# A nanobody interface with zeaxanthin glucosyl transferase

An arginine stands out among the nonpolar side chains of a helix in zeaxanthin glucosyl transferase from Cyanophyceae, the target of a 120-residue nanobody. All complexes here are computed models, and all binding outcomes are predictions rather than measurements.

Target sequence, possibly a single domain: MYESVNAAHSRYANLVITHAGMNTVMESLSQAVPMVAIPIAIDQPGIAARIAWTGVGKVVPLSRLGTPMLREAIIEVLTQESYQANAARSQQALQEAGGVSRAVDIIEQAISIGD

Starting nanobody: QVQLQESGGGLVQAGGSLRLSCAASGSTSGILLMGWYRQAPGKQRELLASIWSDGGTYYADSVKDRFTISRDNAKNTVYLQINSLKPEDTAVYYCNSLKLMGGGILQMYWGQGTQVTVSS

Structure prediction before any mutation:
């Protein structure tokens, strides 16, 4: 069975606001949807840093989260073309790797092995 | 599901004005932001103005002194007053909404658009 992610919700999105969880990020990129990331758990700052570095989204730190900062991030991602273009590049890379399900499986296996 | 219905477009002479309306219906709980975009032929869709559920506004620099966004909370309707229109404002104008779906996921909904044509 192949529907372990919220693919239907992601397909309607032009923007995803996320806690930078791996499954949500990978599903958003599989649909070429840029994001605003608000990392909450201590292990999510690494995923958020990669979001910022690849240019697929804007990161808003939880410690500085406020209405003005979140609104600015949303407007920036909605208006700057680079976010969408970089999400499309990431979508292509995911397709070449065999899709979201395969990429998630490989990462989960690596986490289990790499401890 | 959110349905968005635009109205108020049409043909207008340069220097004229129009008031666009966008009524939201359906599952409107959780809408955080409504806004207006436009798309001219051969150009990318651009955000013009947005209004947050608490009334805060955003305007693109290109239109901020000519366009005014407002809302009627009782009717779930936003308006765009577009003044001092120029031929380069000719475009399809789209309403959109940004709705919180839970789990940190936001989805945008779009209307079908209304044509604004400004003759010189």
């Amino acid at each position: 069975m192949y529907e372990s992610v919220n693919a239907a919700h992601s397909r309607y999105a032009n923007l995803v606001i996320t806690h930078a969880g791996m499954n949500t990020v990978m599903e958003s990129l599989s649909q070429a949807v840029p994001m605003v990331a608000i990392p909450i758990a201590i292990d999510q700052p690494g995923i958020a840093a990669r979001i910022a570095w690849t240019g697929v989204g804007k990161v808003v730190p939880l410690s500085r989260l406020g209405t003005p900062m979140l609104r600015e991030a949303i407007i920036e991602v909605l208006t700057q073309e680079s976010y969408q273009a970089n999400a499309a590049r990431s979508q292509q890379a995911l397709q070449e790797a065999g899709g979201v399900s395969r990429a998630v499986d490989i990462i989960e296996q690596a986490i289990s092995i790499g401890d | 599901q959110v349905q968005l219905q635009e109205s108020g477009g049409g043909l207008v002479q340069a220097g004229g004005s129009l008031r666009l309306s966008c009524a939201a219906s359906g599952s409107t709980s959780g809408i955080l932001l409504m806004g207006w975009y436009r798309q001219a032929p051969g150009k990318q869709r651009e955000l013009l103005a947005s209004i947050w559920s608490d009334g805060g506004t955003y305007y693109a620099d290109s239109v901020k002194d000519r366009f005014t966004i407002s809302r009627d909370n009782a009717k779930n309707t936003v308006y765009l007053q577009i003044n001092s229109l120029k031929p380069e404002d000719t475009a399809v104008y789209y309403c959109n909404s940004l709705k919180l779906m839970g789990g940190g996921i936001l989805q945008m909904y779009w209307g079908q658009g209304t044509q604004v044509t400004v003759s010189s």

Numbering runs sequentially along each chain, not by an antibody scheme. Residues belong to the binder unless marked as the target's.

Initially, the CDR2 loop meets that arginine, target R71, and its helix neighbours I74 and I75. CDR3 reaches the strand at target N14 to I17 and the residues just before it. Each round applies several swaps to the parent sequence, the best design so far.

## The CDR2 face and the CDR3 loop

Round 1 combines W52F, Y58R, L106Q and Q107R. In the parent, W52 rests against target R71 and I74, Y58 against target I75, L106 against target I17, and Q107 against target H9 and Y12. The variant is predicted to be a far poorer binder. It has no reliable pose, so its contacts are unknown, but polar side chains at 58 and 106 may suit the target's isoleucines badly.

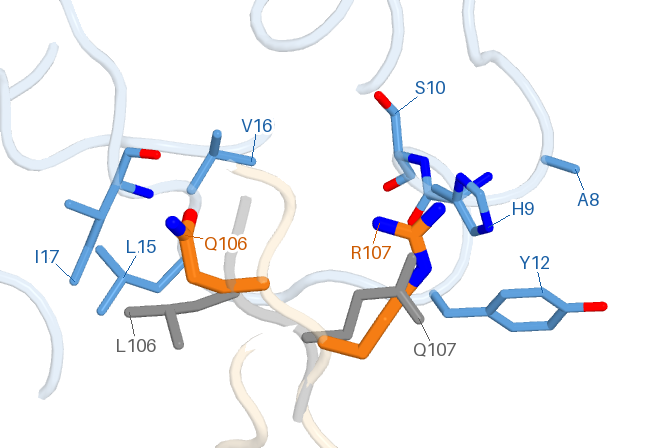
L106Q and Q107R laid onto the parent's pose near target H9, Y12 and I17, with old side chains gray, new ones orange and target residues blue. The close-ups each come from a single predicted structure, whose polar contacts are dashed; some don't hold up in repeat predictions, and the text doesn't count them.

Round 2 pairs W52F, beside target R71 and I74, with M101G, which removes a side chain that grazes target H9. This variant is a much weaker binder in the prediction, and its placement is uncertain. Phenylalanine may cover too little of the helix, or glycine may loosen CDR3.

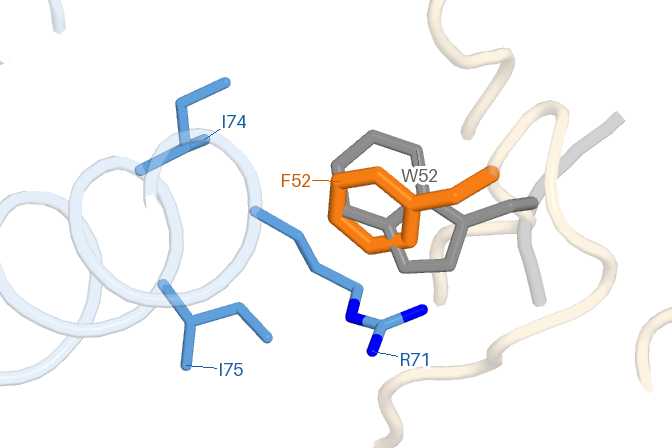
W52F with target R71, I74 and I75.

Round 3 makes D54I, G56S, L98F and G104A. D54 forms a salt bridge with target R71, which G56 skims, while L98 lightly meets target I74 and G104 brushes target I17 and T18. The swaps are expected to impair binding severely. No dependable pose emerges. Isoleucine cannot pair with arginine's charge, which is one plausible cost.

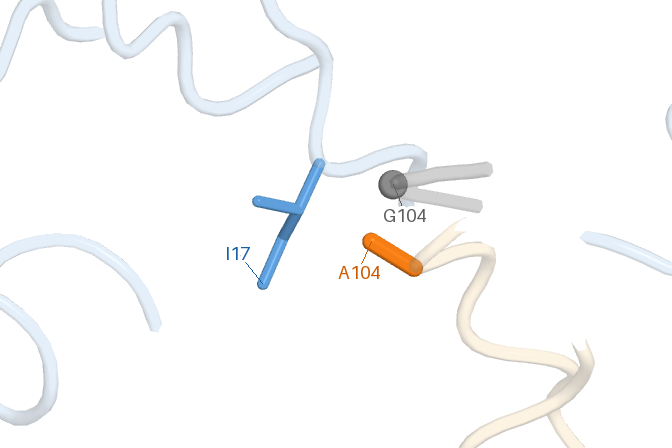
G104A laid onto the parent's pose beside target I17.

Round 4 introduces D54E and Y58F, at the contacts with target R71 and I75, plus G104K and L106F, both facing target I17. The model suggests a far poorer binder than the parent sequence, with no settled position. Apart from G104K the swaps are conservative, so either the lysine is costly or side-chain shape probably matters alongside chemical class.

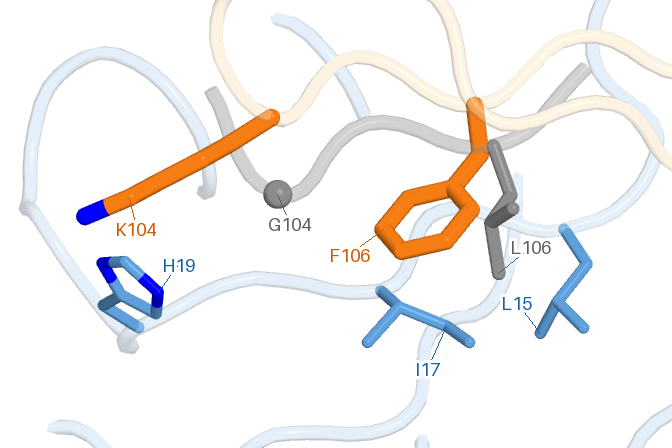
L106F and G104K laid onto the parent's pose near target L15, I17 and H19.

Round 5 repeats W52F and M101G, at the contacts with the target helix and target H9, and adds T28I and G102D, where the old residues make no lasting contact. Computed binding is much weaker, and the pose is unresolved. The additions evidently fail to rescue the pair from round 2.

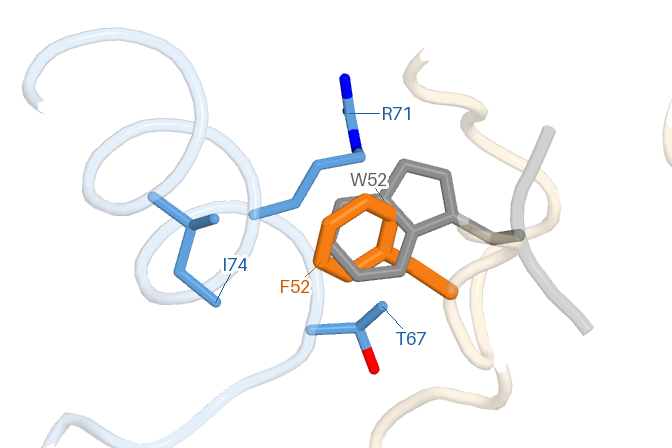
W52F with target T67, R71 and I74.

Round 6 tests S50Q, D54I, M101V and L106R. S50 and M101 only graze target I75 and H9 respectively, whereas D54 pairs with target R71 and L106 lies against target I17. The set is predicted to impair binding greatly. Without a trustworthy pose, the likely explanations are the missing salt bridge and a charge placed against a nonpolar surface.

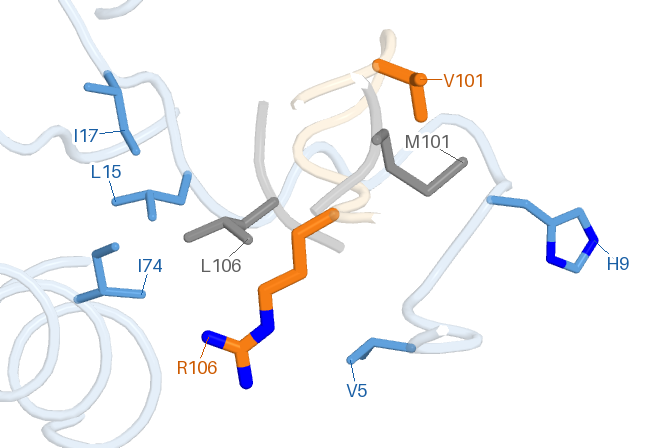
L106R and M101V with target H9, L15, I17 and I74.

Round 7 applies D54S, Y58R, G104R and L106V to the residues that meet target R71, I75 and, for the last two, I17. The result is modelled as a far poorer binder, with no clear docking position. Removing an acid while adding arginines may make the approach to target R71 unfavourable.

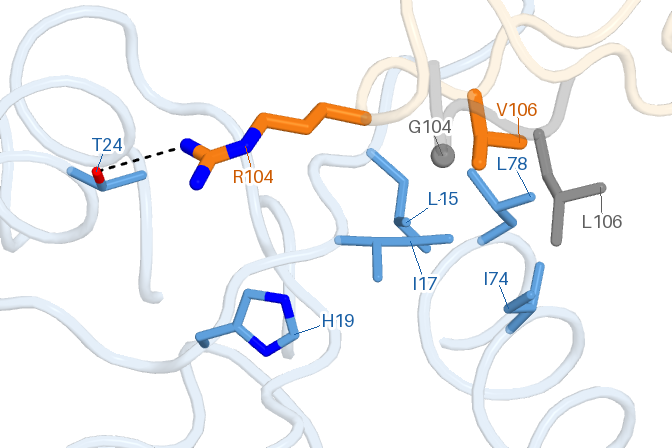
L106V and G104R with target L15, I17, H19 and I74.

Round 8 couples Y58T with L106W, changing the side chains that cover target I75 and I17. The variant is a weaker predicted binder, though the drop is smaller than in earlier rounds. Its contacts cannot be assigned. Threonine may fall short of the helix, and tryptophan, although hydrophobic, may be too bulky for leucine's place.

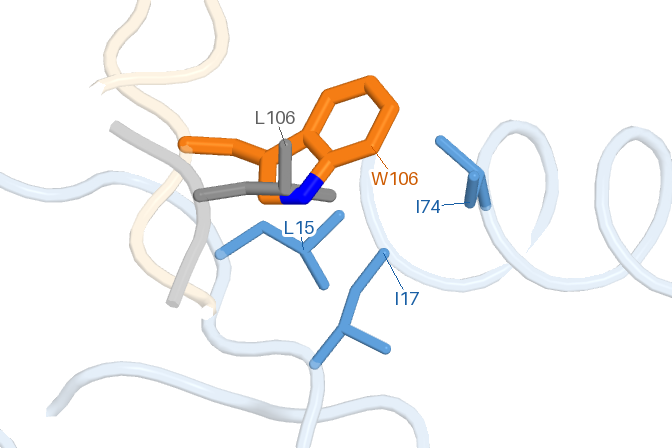
L106W with target L15, I17 and I74.

Round 9 brings together S50T, Y58F, I105F and L106R. S50 and Y58 both meet target I75, the serine only faintly; I105 brushes target N6, V16 and I17, and L106 sits on target I17. The swaps are expected to weaken binding sharply, and no firm pose results. As in round 6, arginine at 106 is a suspect because it replaces a hydrophobic contact.

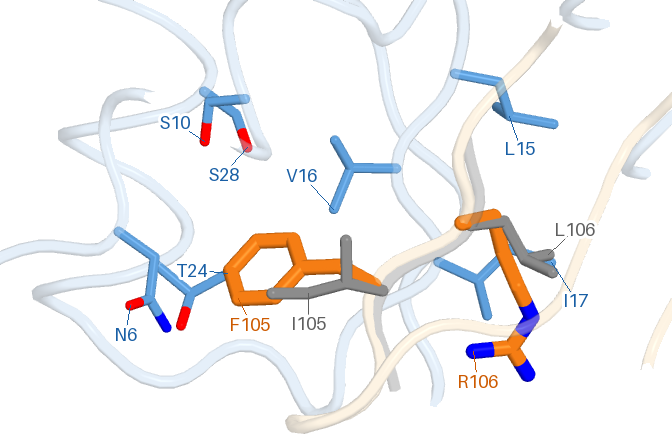
I105F and L106R laid onto the parent's pose near target N6, L15, V16 and I17.

## Positions facing the target helix

Round 10 stays within CDR2, with G56R at a glancing contact with target R71 and Y58F over target I75. The prediction is a far poorer binder whose placement is uncertain. The new arginine may repel target R71, or the turn may need glycine's flexibility, although loss of the tyrosine hydroxyl could also contribute.

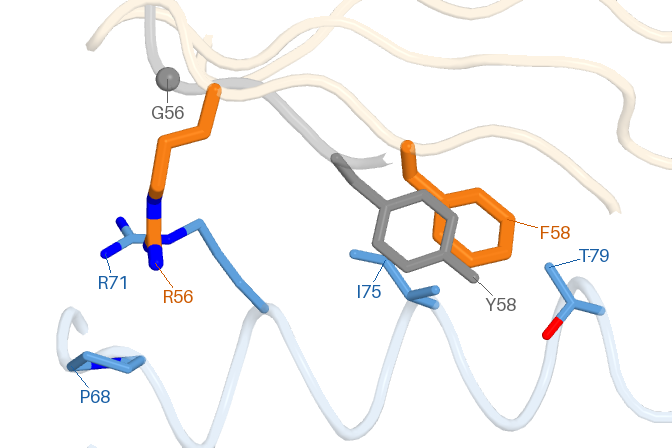
Y58F and G56R with target P68, R71, I75 and T79.

Round 11 combines L98F and M108L. L98 just reaches target I74, and M108 nestles against target N14 and L78. This variant binds much more weakly in the model and lacks a reliable pose. Both swaps preserve hydrophobicity, which points toward a problem of shape, such as crowding by the aromatic ring.

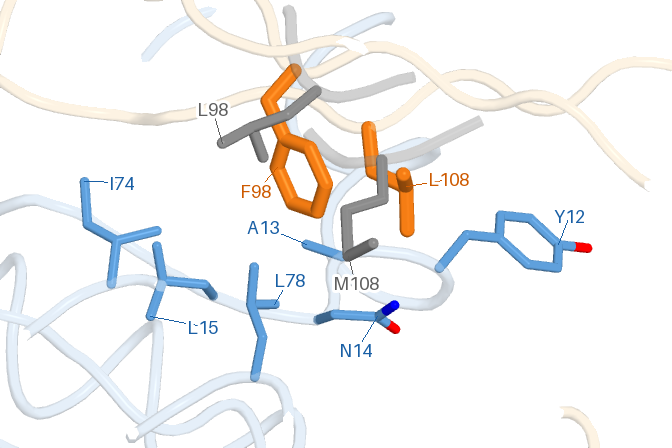
M108L and L98F with target N14, L15, I74 and L78.

Round 12 joins W52F to G56V, where the tryptophan lies on target R71 and I74 and the glycine skims target R71. The pair is predicted to impair binding heavily, and the contacts are unresolved. Every variant carrying W52F fares badly, suggesting that the larger ring matters, but valine could also strain the CDR2 turn.

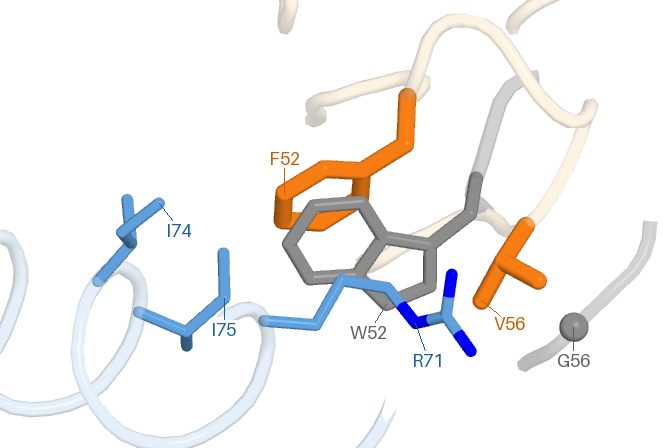
W52F and G56V with target R71, I74 and I75.

Round 13 makes D54S, at the salt bridge to target R71, and L98F, at the light contact with target I74. The expected result is a far poorer binder, again without a dependable pose. Both swaps appear in earlier unfavourable sets, so lost charge pairing and added bulk remain equally plausible causes.

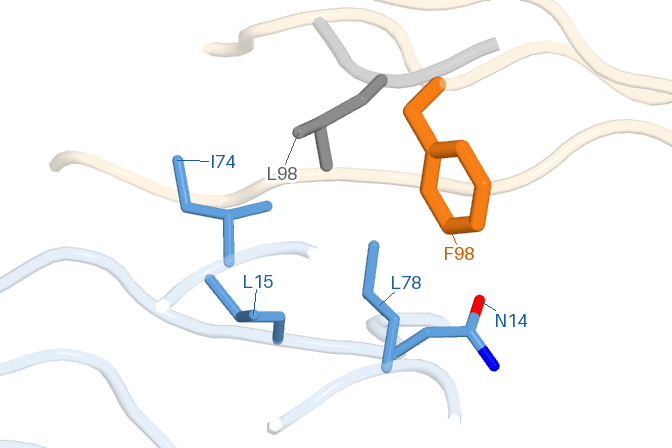
L98F with target N14, L15, I74 and L78.

## CDR3 along the target loop and strand

Round 14 applies I105R and Q107H to the parent sequence, still the starting nanobody. I105 only brushes target N6, V16 and I17, while Q107 leans on target H9 and Y12. The variant is a much stronger predicted binder and becomes the parent sequence.

The pose shifts. R105 now hydrogen-bonds to the backbone of target Y12 and lies against target Y12 and A13. H107 hydrogen-bonds to the backbone of target R11 and Y12 and contacts target A13. Loops often leave backbone groups free to bond, and satisfying them probably explains the gain, though neither swap can be credited alone.

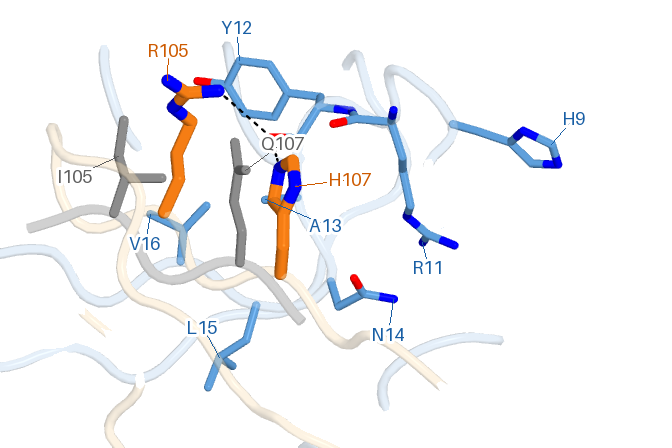
I105R and Q107H with target R11, Y12, A13 and N14.

Round 15 adds L33S, L100A, G102S and M108Q. Of the old residues, only M108 holds a steady contact, through a backbone hydrogen bond to target N14 and packing against target N14 and L78. The swaps are predicted to improve binding, and all four pass into the parent sequence.

Q108 keeps methionine's contacts, the other three positions still make no lasting contact, and L106 gains packing against target I74. Glutamine may suit the border between a polar asparagine and a leucine, or the loops may settle differently. The contacts do not single out a cause.

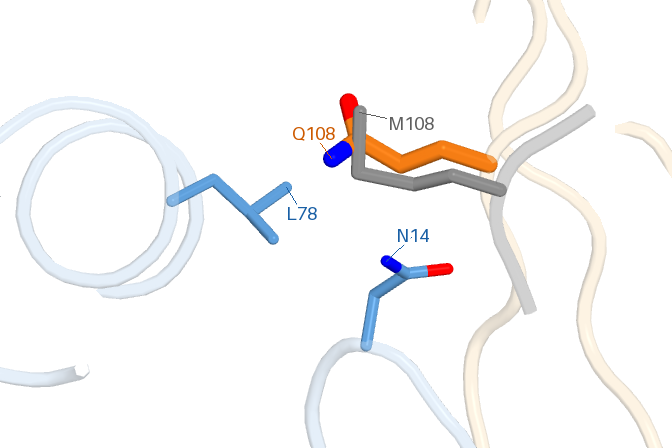
M108Q with target N14 and L78.

Round 16 tests S50T, G56A, L98F and G103D. In this parent, L98 rests on target L78, while S50 grazes target I75, G56 target R71, and G103 target V16 and I17. The model indicates a far poorer binder with no settled pose. Phenylalanine may crowd the helix, consistent with its earlier appearances, and aspartate may sit badly beside the nonpolar strand.

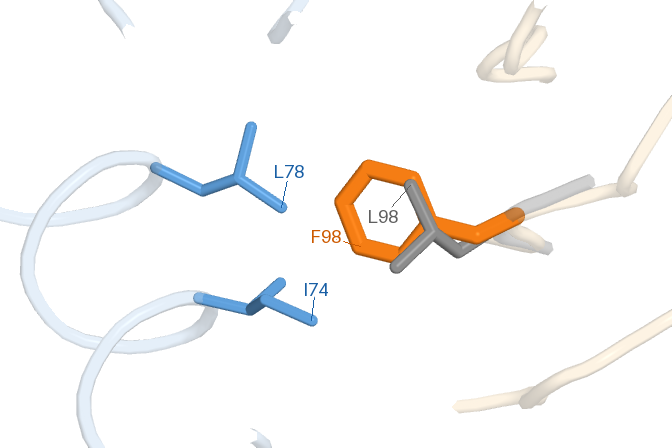
L98F laid onto the parent's pose beside target I74 and L78.

Round 17 restores four starting residues through S33L, A100L, R105I and Q108M. S33 and A100 have no persistent contact, R105 bonds to the backbone of target Y12, and Q108 engages target N14 and L78. Relative to the parent sequence, this is a much weaker binder in the prediction.

The pose moves: I105 touches only target A13, and M108 keeps its packing without the backbone hydrogen bond. Q44 loses its hydrogen bond to target E81, and L98 no longer packs against target L78. New contacts, from Y58 to target T79 and faintly from L33 to target I75 and L78, apparently do not compensate. H107 is still present, so it cannot sustain the parent's advantage alone.

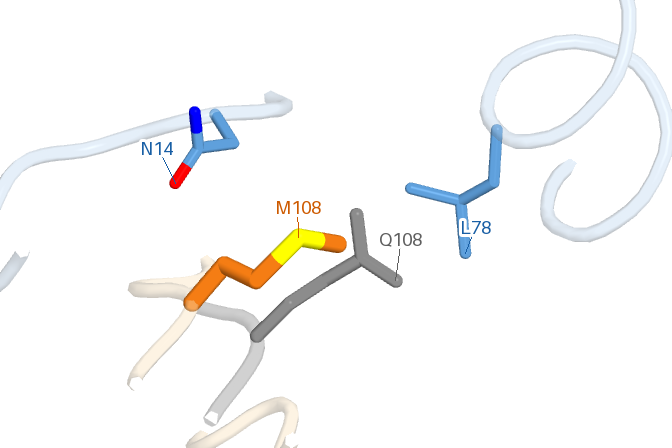
Q108M with target N14 and L78.

Round 18 makes R105Y and H107L, replacing residues that each bond to the backbone of target Y12 and touch target A13. The pair is expected to impair binding, and the parent sequence stays. Y105 spreads over target H9, S10, A13 and V16 and hydrogen-bonds to target S28, while L107 lies against target Y12 and A13. Neither bonds to the loop backbone, which suggests that broader packing is an inadequate substitute.

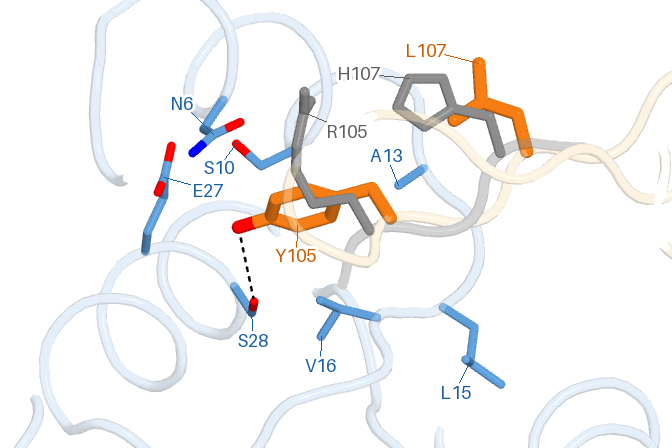
R105Y and H107L with target S10, A13, V16 and S28.

## The whole interface

The best design is that of round 15, carrying L33S, L100A, G102S, I105R, Q107H and M108Q. It is predicted to bind far better than the start, and its interface is modelled with confidence.

Final nanobody: QVQLQESGGGLVQAGGSLRLSCAASGSTSGILSMGWYRQAPGKQRELLASIWSDGGTYYADSVKDRFTISRDNAKNTVYLQINSLKPEDTAVYYCNSLKAMSGGRLHQYWGQGTQVTVSS

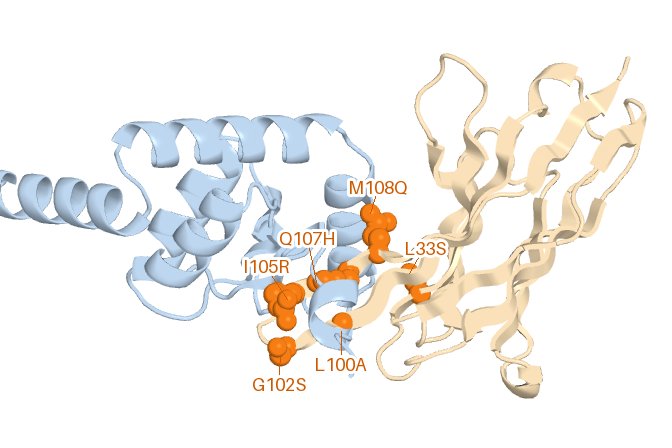
The final complex, with the target pale blue, the binder pale orange and side chains that differ from the start shown as orange spheres.

Along the target helix, the predictions favour a broad aromatic ring at 52 against target R71, I74 and I75, aspartate at 54 to pair with target R71, tyrosine at 58 over target I75, and leucine at 98 against target L78. Framework residues extend this face, with L47 on target T79 and Q44 hydrogen-bonded to target E81.

Along the target strand, they favour backbone pairing, from G104 to target I17 and from L106 to target N14 and L15, with the leucine side chain among target L15, I17 and I74. Glutamine fits at 108, beside target N14 and L78. At the target loop, they favour side chains that can hydrogen-bond to the backbone of target Y12, here arginine at 105 and histidine at 107.

The predictions disfavour designs that shrink W52, replace D54, Y58 or L106, add a side chain at G56 or G104, enlarge L98, or trade the loop hydrogen bonds for packing. Because every swap is tested alongside others, these cautions describe recurring patterns rather than isolated effects.